# Substitutions in a nanobody against a HicB family antitoxin

A valine on one strand of the target lay at the heart of the site, where all three of the nanobody's binding loops (CDR1, CDR2 and CDR3) met. The target was a HicB family antitoxin from a type II toxin-antitoxin system of Bacteroidia. All structures and outcomes here were computed, and none was measured at the bench.

Target sequence: MKVVKVSEIITEKIMATEVIVRIGRTDNNYAAYVEGLDGFVCTADTFEELKRAVVSGINFHLDGLREDGDPIPEIFESDYSLVYKWEVESLMDYYKGIFTKAALERITGINQTQLGHYAAGRSKPRKQQIIKIEQALHQLGEELCTISF

Starting nanobody: EVQLLESGGGEVQPGGSLRLSCAASGFAIKNYVMSWYRQAPGKQREWVSTIFLFGSTEYAESVKGRFTISRDNAKNTLYLQMSSLRAEDTAVYYCAAGSLVPGYRSVQDEGNYNYWGQGTLVTVKP

This is the structural model for those sequences.
């Protein structure tokens, strides 16, 4: 994943604080929130537009806090970089419109009822289940990329 | 036509519990930022809680640990489970939906909410 390049200007061996941007898919666009920055939400029509909007939105939000004399979250007081991580539940919900429940169970090895609970936001997958989902989707993507006619 | 209809308000003793519902029609709540606000008599309306489309939640400090926001996208309904109620929780509670047009949004800014319900009254007896 490409890190947003705010830290390139500062040039360092110092490890930047990683700020997690959680991403999901709506029916029509991409949405994000930022762990550690309460009240922030950002959307865009493409993933690349979303990344740019998150950078500008963080700066705008922080400037508003400074103008109001409100505390700045500590994670933003030093160099930081953005790490983009998908919300599994949102992705599963989006994929219900693309794959059958049986197809998702087949490729992930996870029971379709459990996958339905993730998609509905009724439960969060544990680390082991996240790994299964990620590996299955990566393997499918690799197979799809071999297709040539 | 877009509508938000709150229900579940009523009188309750201190320490009691209530569950508020907000039934939405005319749009799918999964595509909106959904919040609860409240307004006590003679006071400004204040933010209570937000649920994001991915299930992340945020709460005002005054209600943390006592209130739980949730939703059921299949029923197109937002909920607020309130417990350990206090006299200062007496207010009209409003459901609000904020559109997700491209760009940055602050969920605590009332100006970002396009649709509001008529409210449901919660009274916690002294």
């Amino acid at each position: 994943m490409k890190v947003v390049k705010v830290s390139e200007i500062i040039t360092e061996k110092i490890m930047a604080t990683e700020v997690i941007v959680r991403i999901g898919r709506t029916d029509n666009n991409y949405a994000a929130y930022v762990e550690g920055l309460d009240g922030f939400v950002c959307t865009a029509d493409t993933f690349e537009e979303l990344k740019r909007a998150v950078v500008s939105g963080i700066n705008f939000h922080l400037d508003g806090l400074r103008e109001d004399g409100d505390p700045i979250p500590e994670i933003f007081e030093s160099d930081y970089s953005l790490v983009y991580k998908w919300e599994v539940e949102s992705l599963m919900d989006y994929y219900k419109g693309i794959f059958t429940k049986a197809a998702l169970e087949r490729i992930t090895g996870i029971n379709q009822t459990q996958l339905g609970h993730y998609a509905a936001g009724r439960s969060k997958p544990r680390k082991q289940q996240i790994i299964k989902i990620e590996q299955a989707l990566h393997q499918l993507g690799e197979e799809l990329c071999t297709i040539s006619f | 036509e877009v509508q938000l209809l709150e229900s579940g308000g009523g009188e309750v003793q201190p320490g009691g519990s209530l569950r508020l519902s907000c039934a939405a029609s005319g749009f799918a709540i999964k595509n909106y930022v959904m919040s609860w606000y409240r307004q006590a008599p003679g006071k400004q309306r204040e933010w209570v809680s937000t649920i994001f489309l991915f299930g992340s939640t945020e709460y005002a400090e005054s209600v943390k640990g006592r209130f739980t926001i949730s939703r059921d996208n299949a029923k197109n309904t937002l909920y607020l489970q309130m417990s350990s109620l206090r006299a200062e929780d007496t207010a009209v509670y409003y459901c609000a939906a904020g559109s997700l047009v491209p760009g940055y949004r602050s969920v605590q800014d009332e100006g970002n909410y396009n649709y509001w319900g008529q409210g449901t009254l919660v009274t916690v007896k002294p």

Numbering runs sequentially along each chain and follows no antibody scheme. At the start, CDR3 made backbone hydrogen bonds with target Gly39, Val41 and Thr43, while CDR2 lay against target Ala31 and Tyr33, and CDR1 reached target Asp27. Each trial was built on the best design so far, called the parent, and compared with it.

## Trial 1: Phe54 to Val and Tyr104 to Arg

Changing Phe54 to Val in CDR2 and Tyr104 to Arg in CDR3 reduced predicted binding. Phe54 had rested against target Ile23, Gly24, Ala31, Tyr33, Glu87 and Ser90. Tyr104 had nestled among target Phe40, Gly57, Phe60 and His61, hydrogen bonding to the histidine.

The variant could not be placed reliably, so its contacts were unknown. Losing aromatic surface was a plausible cause, but neither substitution could be blamed individually.

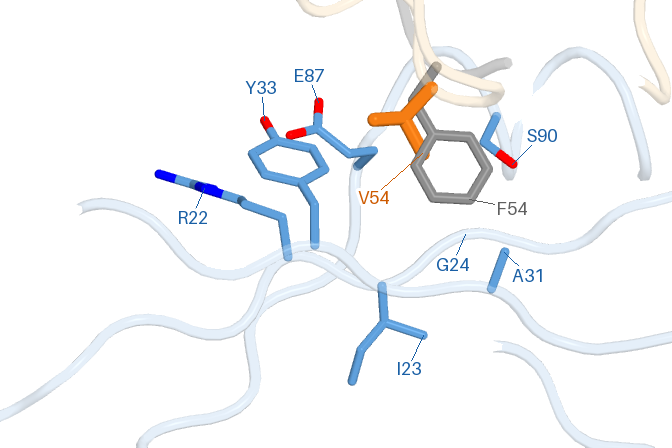
Phe54 (gray) to Val (orange), overlaid on the parent's pose, with target residues including Ile23, Ala31 and Tyr33 in blue. The close-ups each come from a single predicted structure, whose polar contacts are dashed; only those that persist from model to model count as bonds in the text.

## Trial 2: Tyr104 to Lys and Ser106 to Ala

The CDR3 pair Tyr104 to Lys and Ser106 to Ala came out behind in the prediction. Again no trustworthy pose emerged. Ser106 had only grazed target Gly39, so suspicion fell on the lysine, which replaced a well-packed ring with a flexible, charged chain. This trial could not separate the two effects.

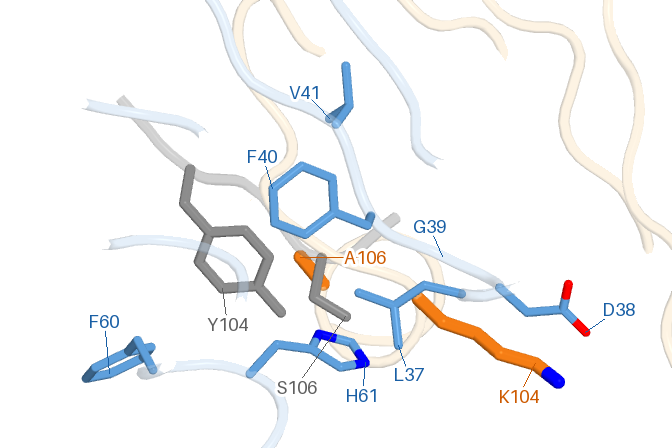
Tyr104 to Lys and Ser106 to Ala, overlaid on the parent's pose, with target Gly39, Phe40, Phe60 and His61.

## Trial 3: Leu53 to Pro and Ser106 to Asn

With Leu53 to Pro in CDR2 and Ser106 to Asn in CDR3, computed binding went up sharply, and this variant became the parent. Leucine had touched target Thr26 and Ala31, whereas proline kept only Thr26. Asn106 merely brushed target Gly39 and His61.

Elsewhere, binder Ser56 gained a hydrogen bond to target Tyr33, framework Arg71 formed a salt bridge with target Glu89, and binder Tyr104 reached target Cys42. Binder Leu100 lost its backbone hydrogen bond to target Thr43. Proline restricts the backbone and may have settled CDR2 into a more useful shape, although this trial alone could credit neither substitution.

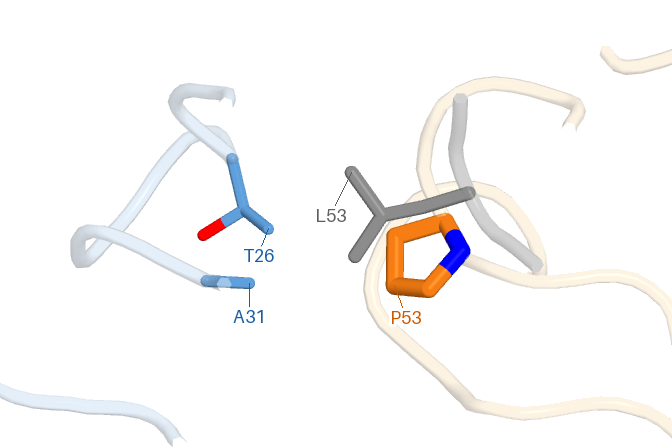
Leu53 to Pro, beside target Thr26 and Ala31.

## Trial 4: Ser99 to Glu

Ser99 to Glu in CDR3 improved predicted binding and was carried forward. Neither side chain made a lasting contact with the target, and binder Val101 lost a backbone hydrogen bond to target Thr43. The contacts did not explain the gain.

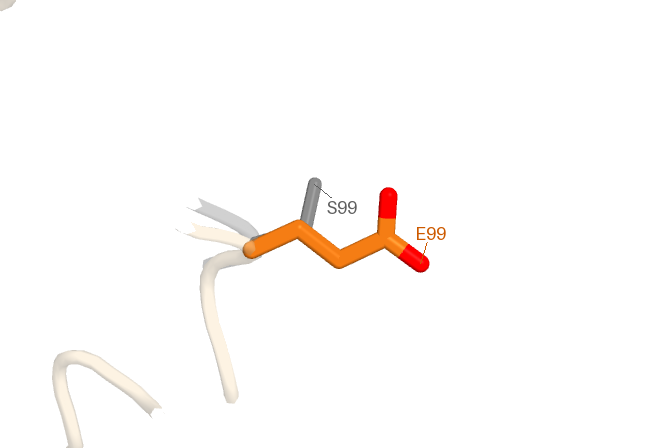
Ser99 to Glu, with no target residue near enough to be drawn.

## Trial 5: Asn31 to Phe

Asn31 to Phe in CDR1 was expected to reduce affinity and was dropped. Asparagine had hydrogen bonded to both the side chain and the backbone of target Asp27, while phenylalanine only leaned on that residue. Binder Lys30 also lost its salt bridge to the same aspartate, although CDR3 gained contacts with target Val41 and Thr43. Whether the polar losses caused the decline was unclear.

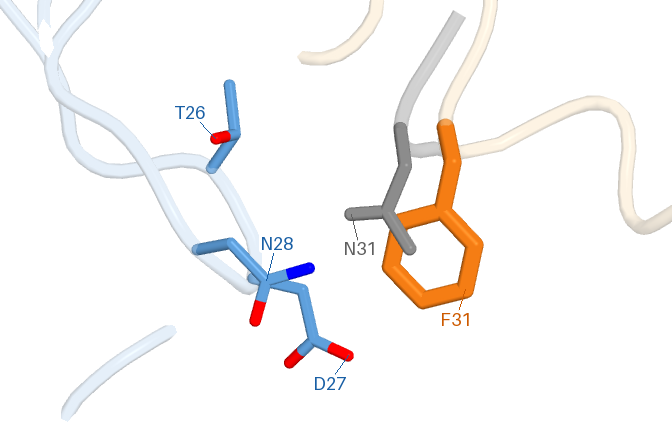
Asn31 to Phe, facing target Thr26, Asp27 and Asn28.

## Trial 6: Tyr104 to Lys

When Tyr104 to Lys was made alone in CDR3, computed binding went down steeply, and the tyrosine stayed. Lysine still lay against target Phe40 and Phe60 but lost Cys42, Gly57 and His61, including the hydrogen bond. New bonds from the binder's backbone to target Lys124 and Thr43 did not compensate. This largely nonpolar pocket probably suited a broad ring with a polar tip, and offered little to stabilize a charge.

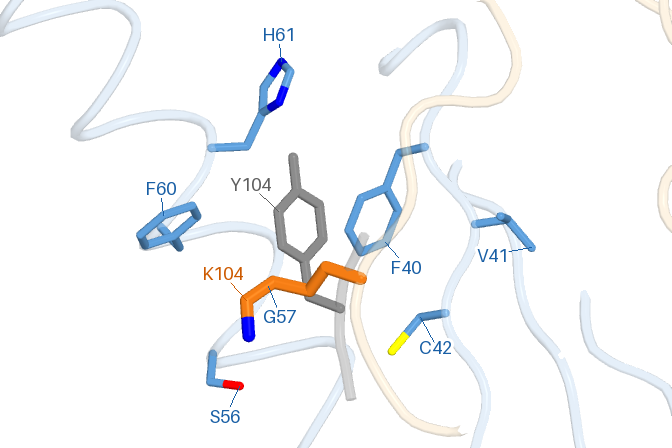
Tyr104 to Lys, among target Phe40, Cys42, Gly57, Phe60 and His61.

## Trial 7: Ser56 to His

Ser56 to His in CDR2 came out ahead in the prediction and joined the parent. Serine had both touched target Tyr33 and hydrogen bonded to it, whereas histidine kept the contact without the bond. An imidazole offers more surface to an aromatic neighbor, which may have outweighed the loss.

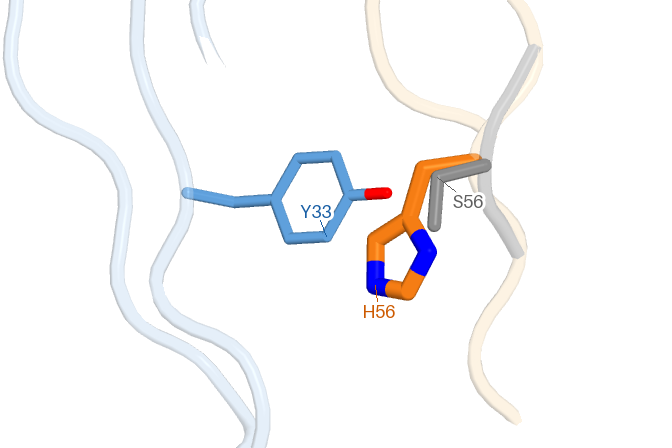
Ser56 to His, next to target Tyr33.

## Trial 8: Gly103 to Tyr

Gly103 to Tyr in CDR3 left predicted binding essentially unchanged and was not kept. The backbone hydrogen bond with target Thr43 survived, and the new ring reached target Ala44, Glu49 and Ala53, hydrogen bonding to the glutamate. Meanwhile, binder Tyr104 slipped away from target Cys42, which perhaps offset the added surface.

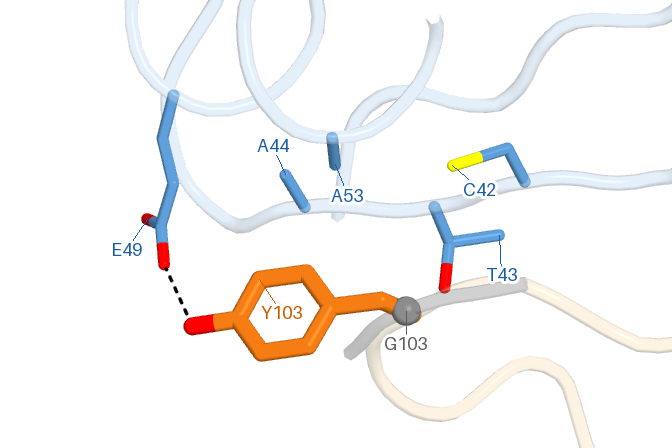
Gly103 to Tyr, with target Thr43, Ala44, Glu49 and Ala53.

## Trial 9: Asn31 to Tyr

Asn31 to Tyr in CDR1 came out about level in the prediction, so the parent stood. The ring lay against target Thr26 and Asp27, and binder Leu100 gained contact with target Val41. As with phenylalanine, the hydrogen bonds and the salt bridge to target Asp27 disappeared, so those losses alone could not account for the result of trial 5.

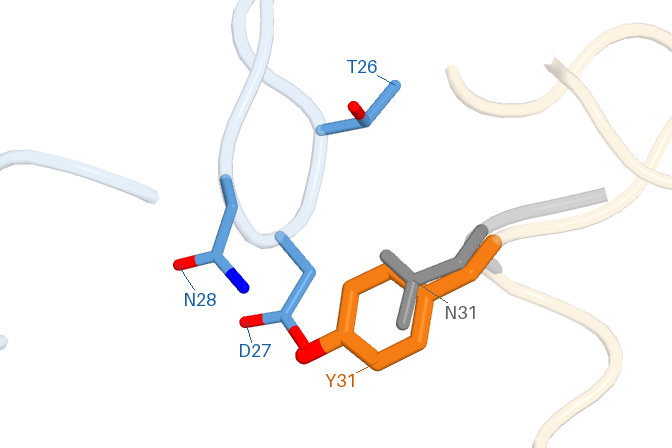
Asn31 to Tyr, alongside target Thr26, Asp27 and Asn28.

## Trial 10: Phe52 to Tyr

After Phe52 to Tyr in CDR2, computed binding held steady, and phenylalanine was retained. Both rings covered target Tyr33 and Val41. Tyrosine also touched target Phe40 and hydrogen bonded to its backbone. A polar group must shed water to make such a bond, which may have cancelled the benefit.

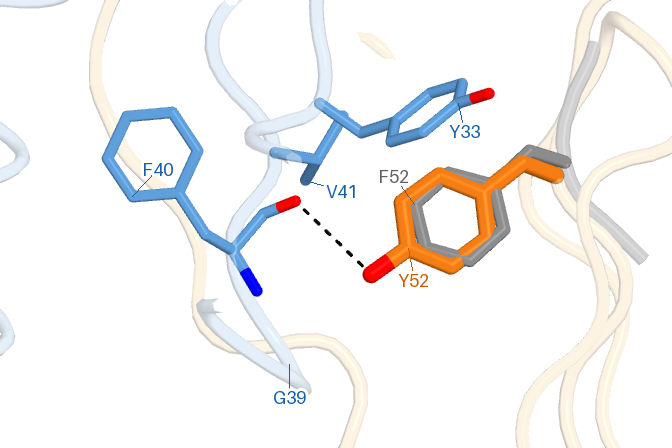
Phe52 to Tyr, with target Tyr33, Phe40 and Val41.

## Trial 11: Phe52 to Trp and Asn106 to Ser

Combining Phe52 to Trp in CDR2 with Asn106 to Ser in CDR3 made no appreciable difference to predicted binding, and neither was adopted. Tryptophan kept target Tyr33 and Val41, added Gly39 and Phe40, and hydrogen bonded to the Phe40 backbone. Serine gave up the faint contact with target His61, and binder Tyr104 lost target Cys42. Opposing effects could have been hidden within the pair.

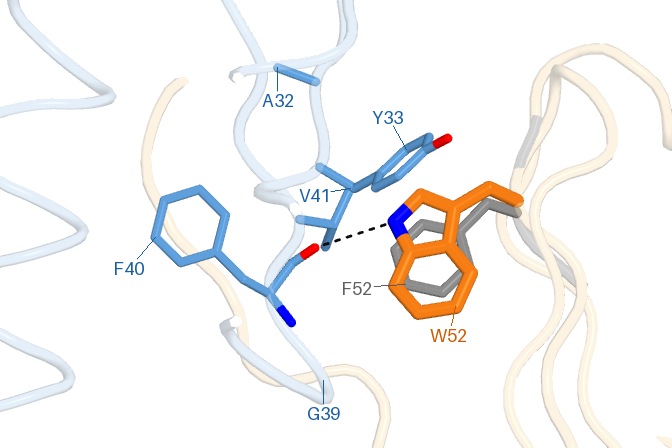
Phe52 to Trp in the paired variant, with target Tyr33, Gly39, Phe40 and Val41.

## Trial 12: Phe52 to Trp

On its own, Phe52 to Trp was expected to leave affinity about the same, and the parent remained. The indole covered target Tyr33 and Val41 as phenylalanine had, and it added Gly39 and the hydrogen bond to the Phe40 backbone.

Set beside trial 11, this implied that serine and asparagine served about equally at binder position 106, at least alongside Trp52. Pro53 was therefore the likelier source of the gain in trial 3.

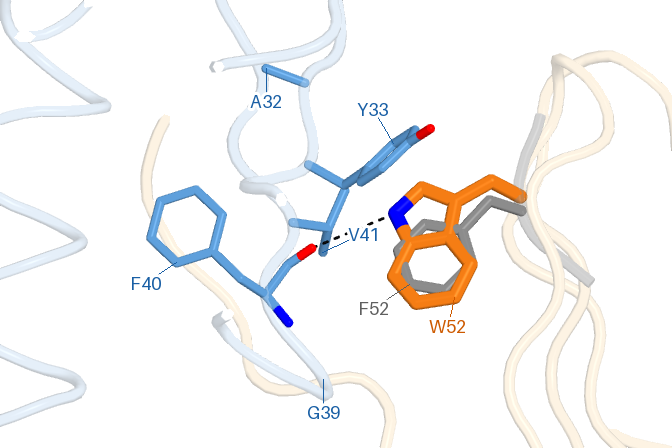
Phe52 to Trp alone, with target Tyr33, Gly39, Phe40 and Val41.

## Trial 13: Glu58 to Arg

Glu58 to Arg in CDR2 reduced predicted binding and was set aside. Glutamate had sat against target Asp38, despite their like charges, and hydrogen bonded to the backbone of target Gly39. Arginine made a salt bridge with that aspartate but lost the backbone bond, and binder Pro53 lost target Thr26.

New polar contacts with target Asp93, Tyr33 and Thr43 did not rescue the variant. The backbone bond and the seating of CDR2 may have mattered more than pairing the charges.

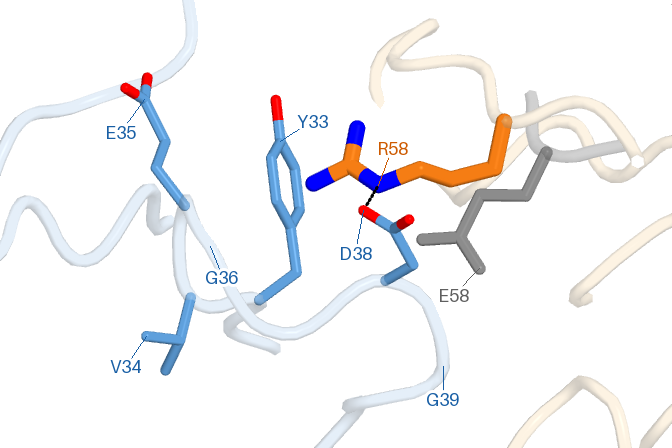
Glu58 to Arg, near target Tyr33, Asp38 and Gly39.

## Trial 14: Val107 to Thr

Val107 to Thr in CDR3 roughly tied with the parent in the prediction and was not taken forward. Threonine, similar in shape to valine, preserved the backbone hydrogen bond with target Gly39 and the packing against Gly39 and Val41. Binder Phe52 and Gln108 picked up contacts with target Phe40 and Gly39, respectively, to no evident benefit.

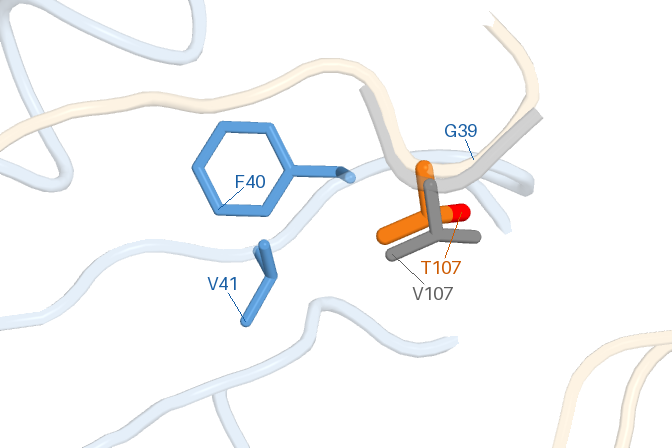
Val107 to Thr, beside target Gly39, Phe40 and Val41.

## Trial 15: Asn31 to Val

With Asn31 to Val in CDR1, predicted binding was about unchanged, and asparagine stayed. Valine scarcely reached target Asp27 and made no hydrogen bonds to it. Binder Lys30 traded its salt bridge with target Asp27 for one with Asp93, and CDR3 gained contacts with target Val41 and Thr43. These shifts may have made up for the loss.

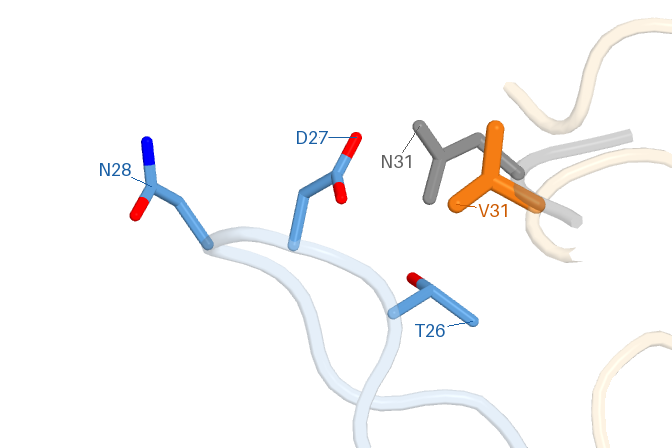
Asn31 to Val, opposite target Thr26, Asp27 and Asn28.

## The final design

The best design overall came from trial 7 and carried Leu53 to Pro, Ser56 to His, Ser99 to Glu and Ser106 to Asn. It came out far ahead of the start in the prediction, with a confidently modelled interface.

Final nanobody: EVQLLESGGGEVQPGGSLRLSCAASGFAIKNYVMSWYRQAPGKQREWVSTIFPFGHTEYAESVKGRFTISRDNAKNTLYLQMSSLRAEDTAVYYCAAGELVPGYRNVQDEGNYNYWGQGTLVTVKP

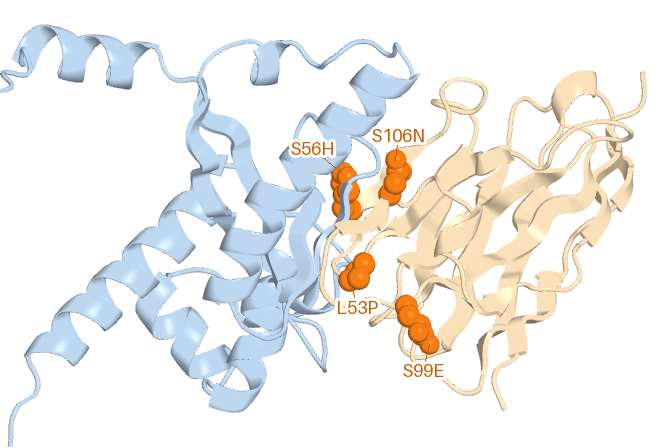
The whole final complex, with the target pale blue, the binder pale orange and the side chains that differ from the start as orange spheres.

## What this target wants from a binder

The predictions favored a CDR3 whose backbone paired with target Gly39, Val41 and Thr43, and whose Tyr104 filled the pocket formed by target Phe40, Cys42, Gly57, Phe60 and His61. They also preferred glutamate to serine at binder position 99, for no visible reason.

In CDR2, they favored histidine at 56 against target Tyr33, glutamate at 58 bonded to the target backbone, and probably proline at 53. Binder Phe54 covered a broad patch around target Ala31, although it was never changed alone. Framework Arg71 and CDR1 Lys30 supplied salt bridges to target Glu89 and Asp27, respectively.

Other binder positions were more tolerant. Position 52 accepted phenylalanine, tyrosine or tryptophan, 103 glycine or tyrosine, 106 serine or asparagine, 107 valine or threonine, and 31 asparagine, tyrosine or valine.

The predictions argued most strongly against lysine at binder position 104, and also against arginine at 58 and phenylalanine at 31. Extra packing, a new hydrogen bond or a matched pair of charges did not by itself ensure better predicted binding.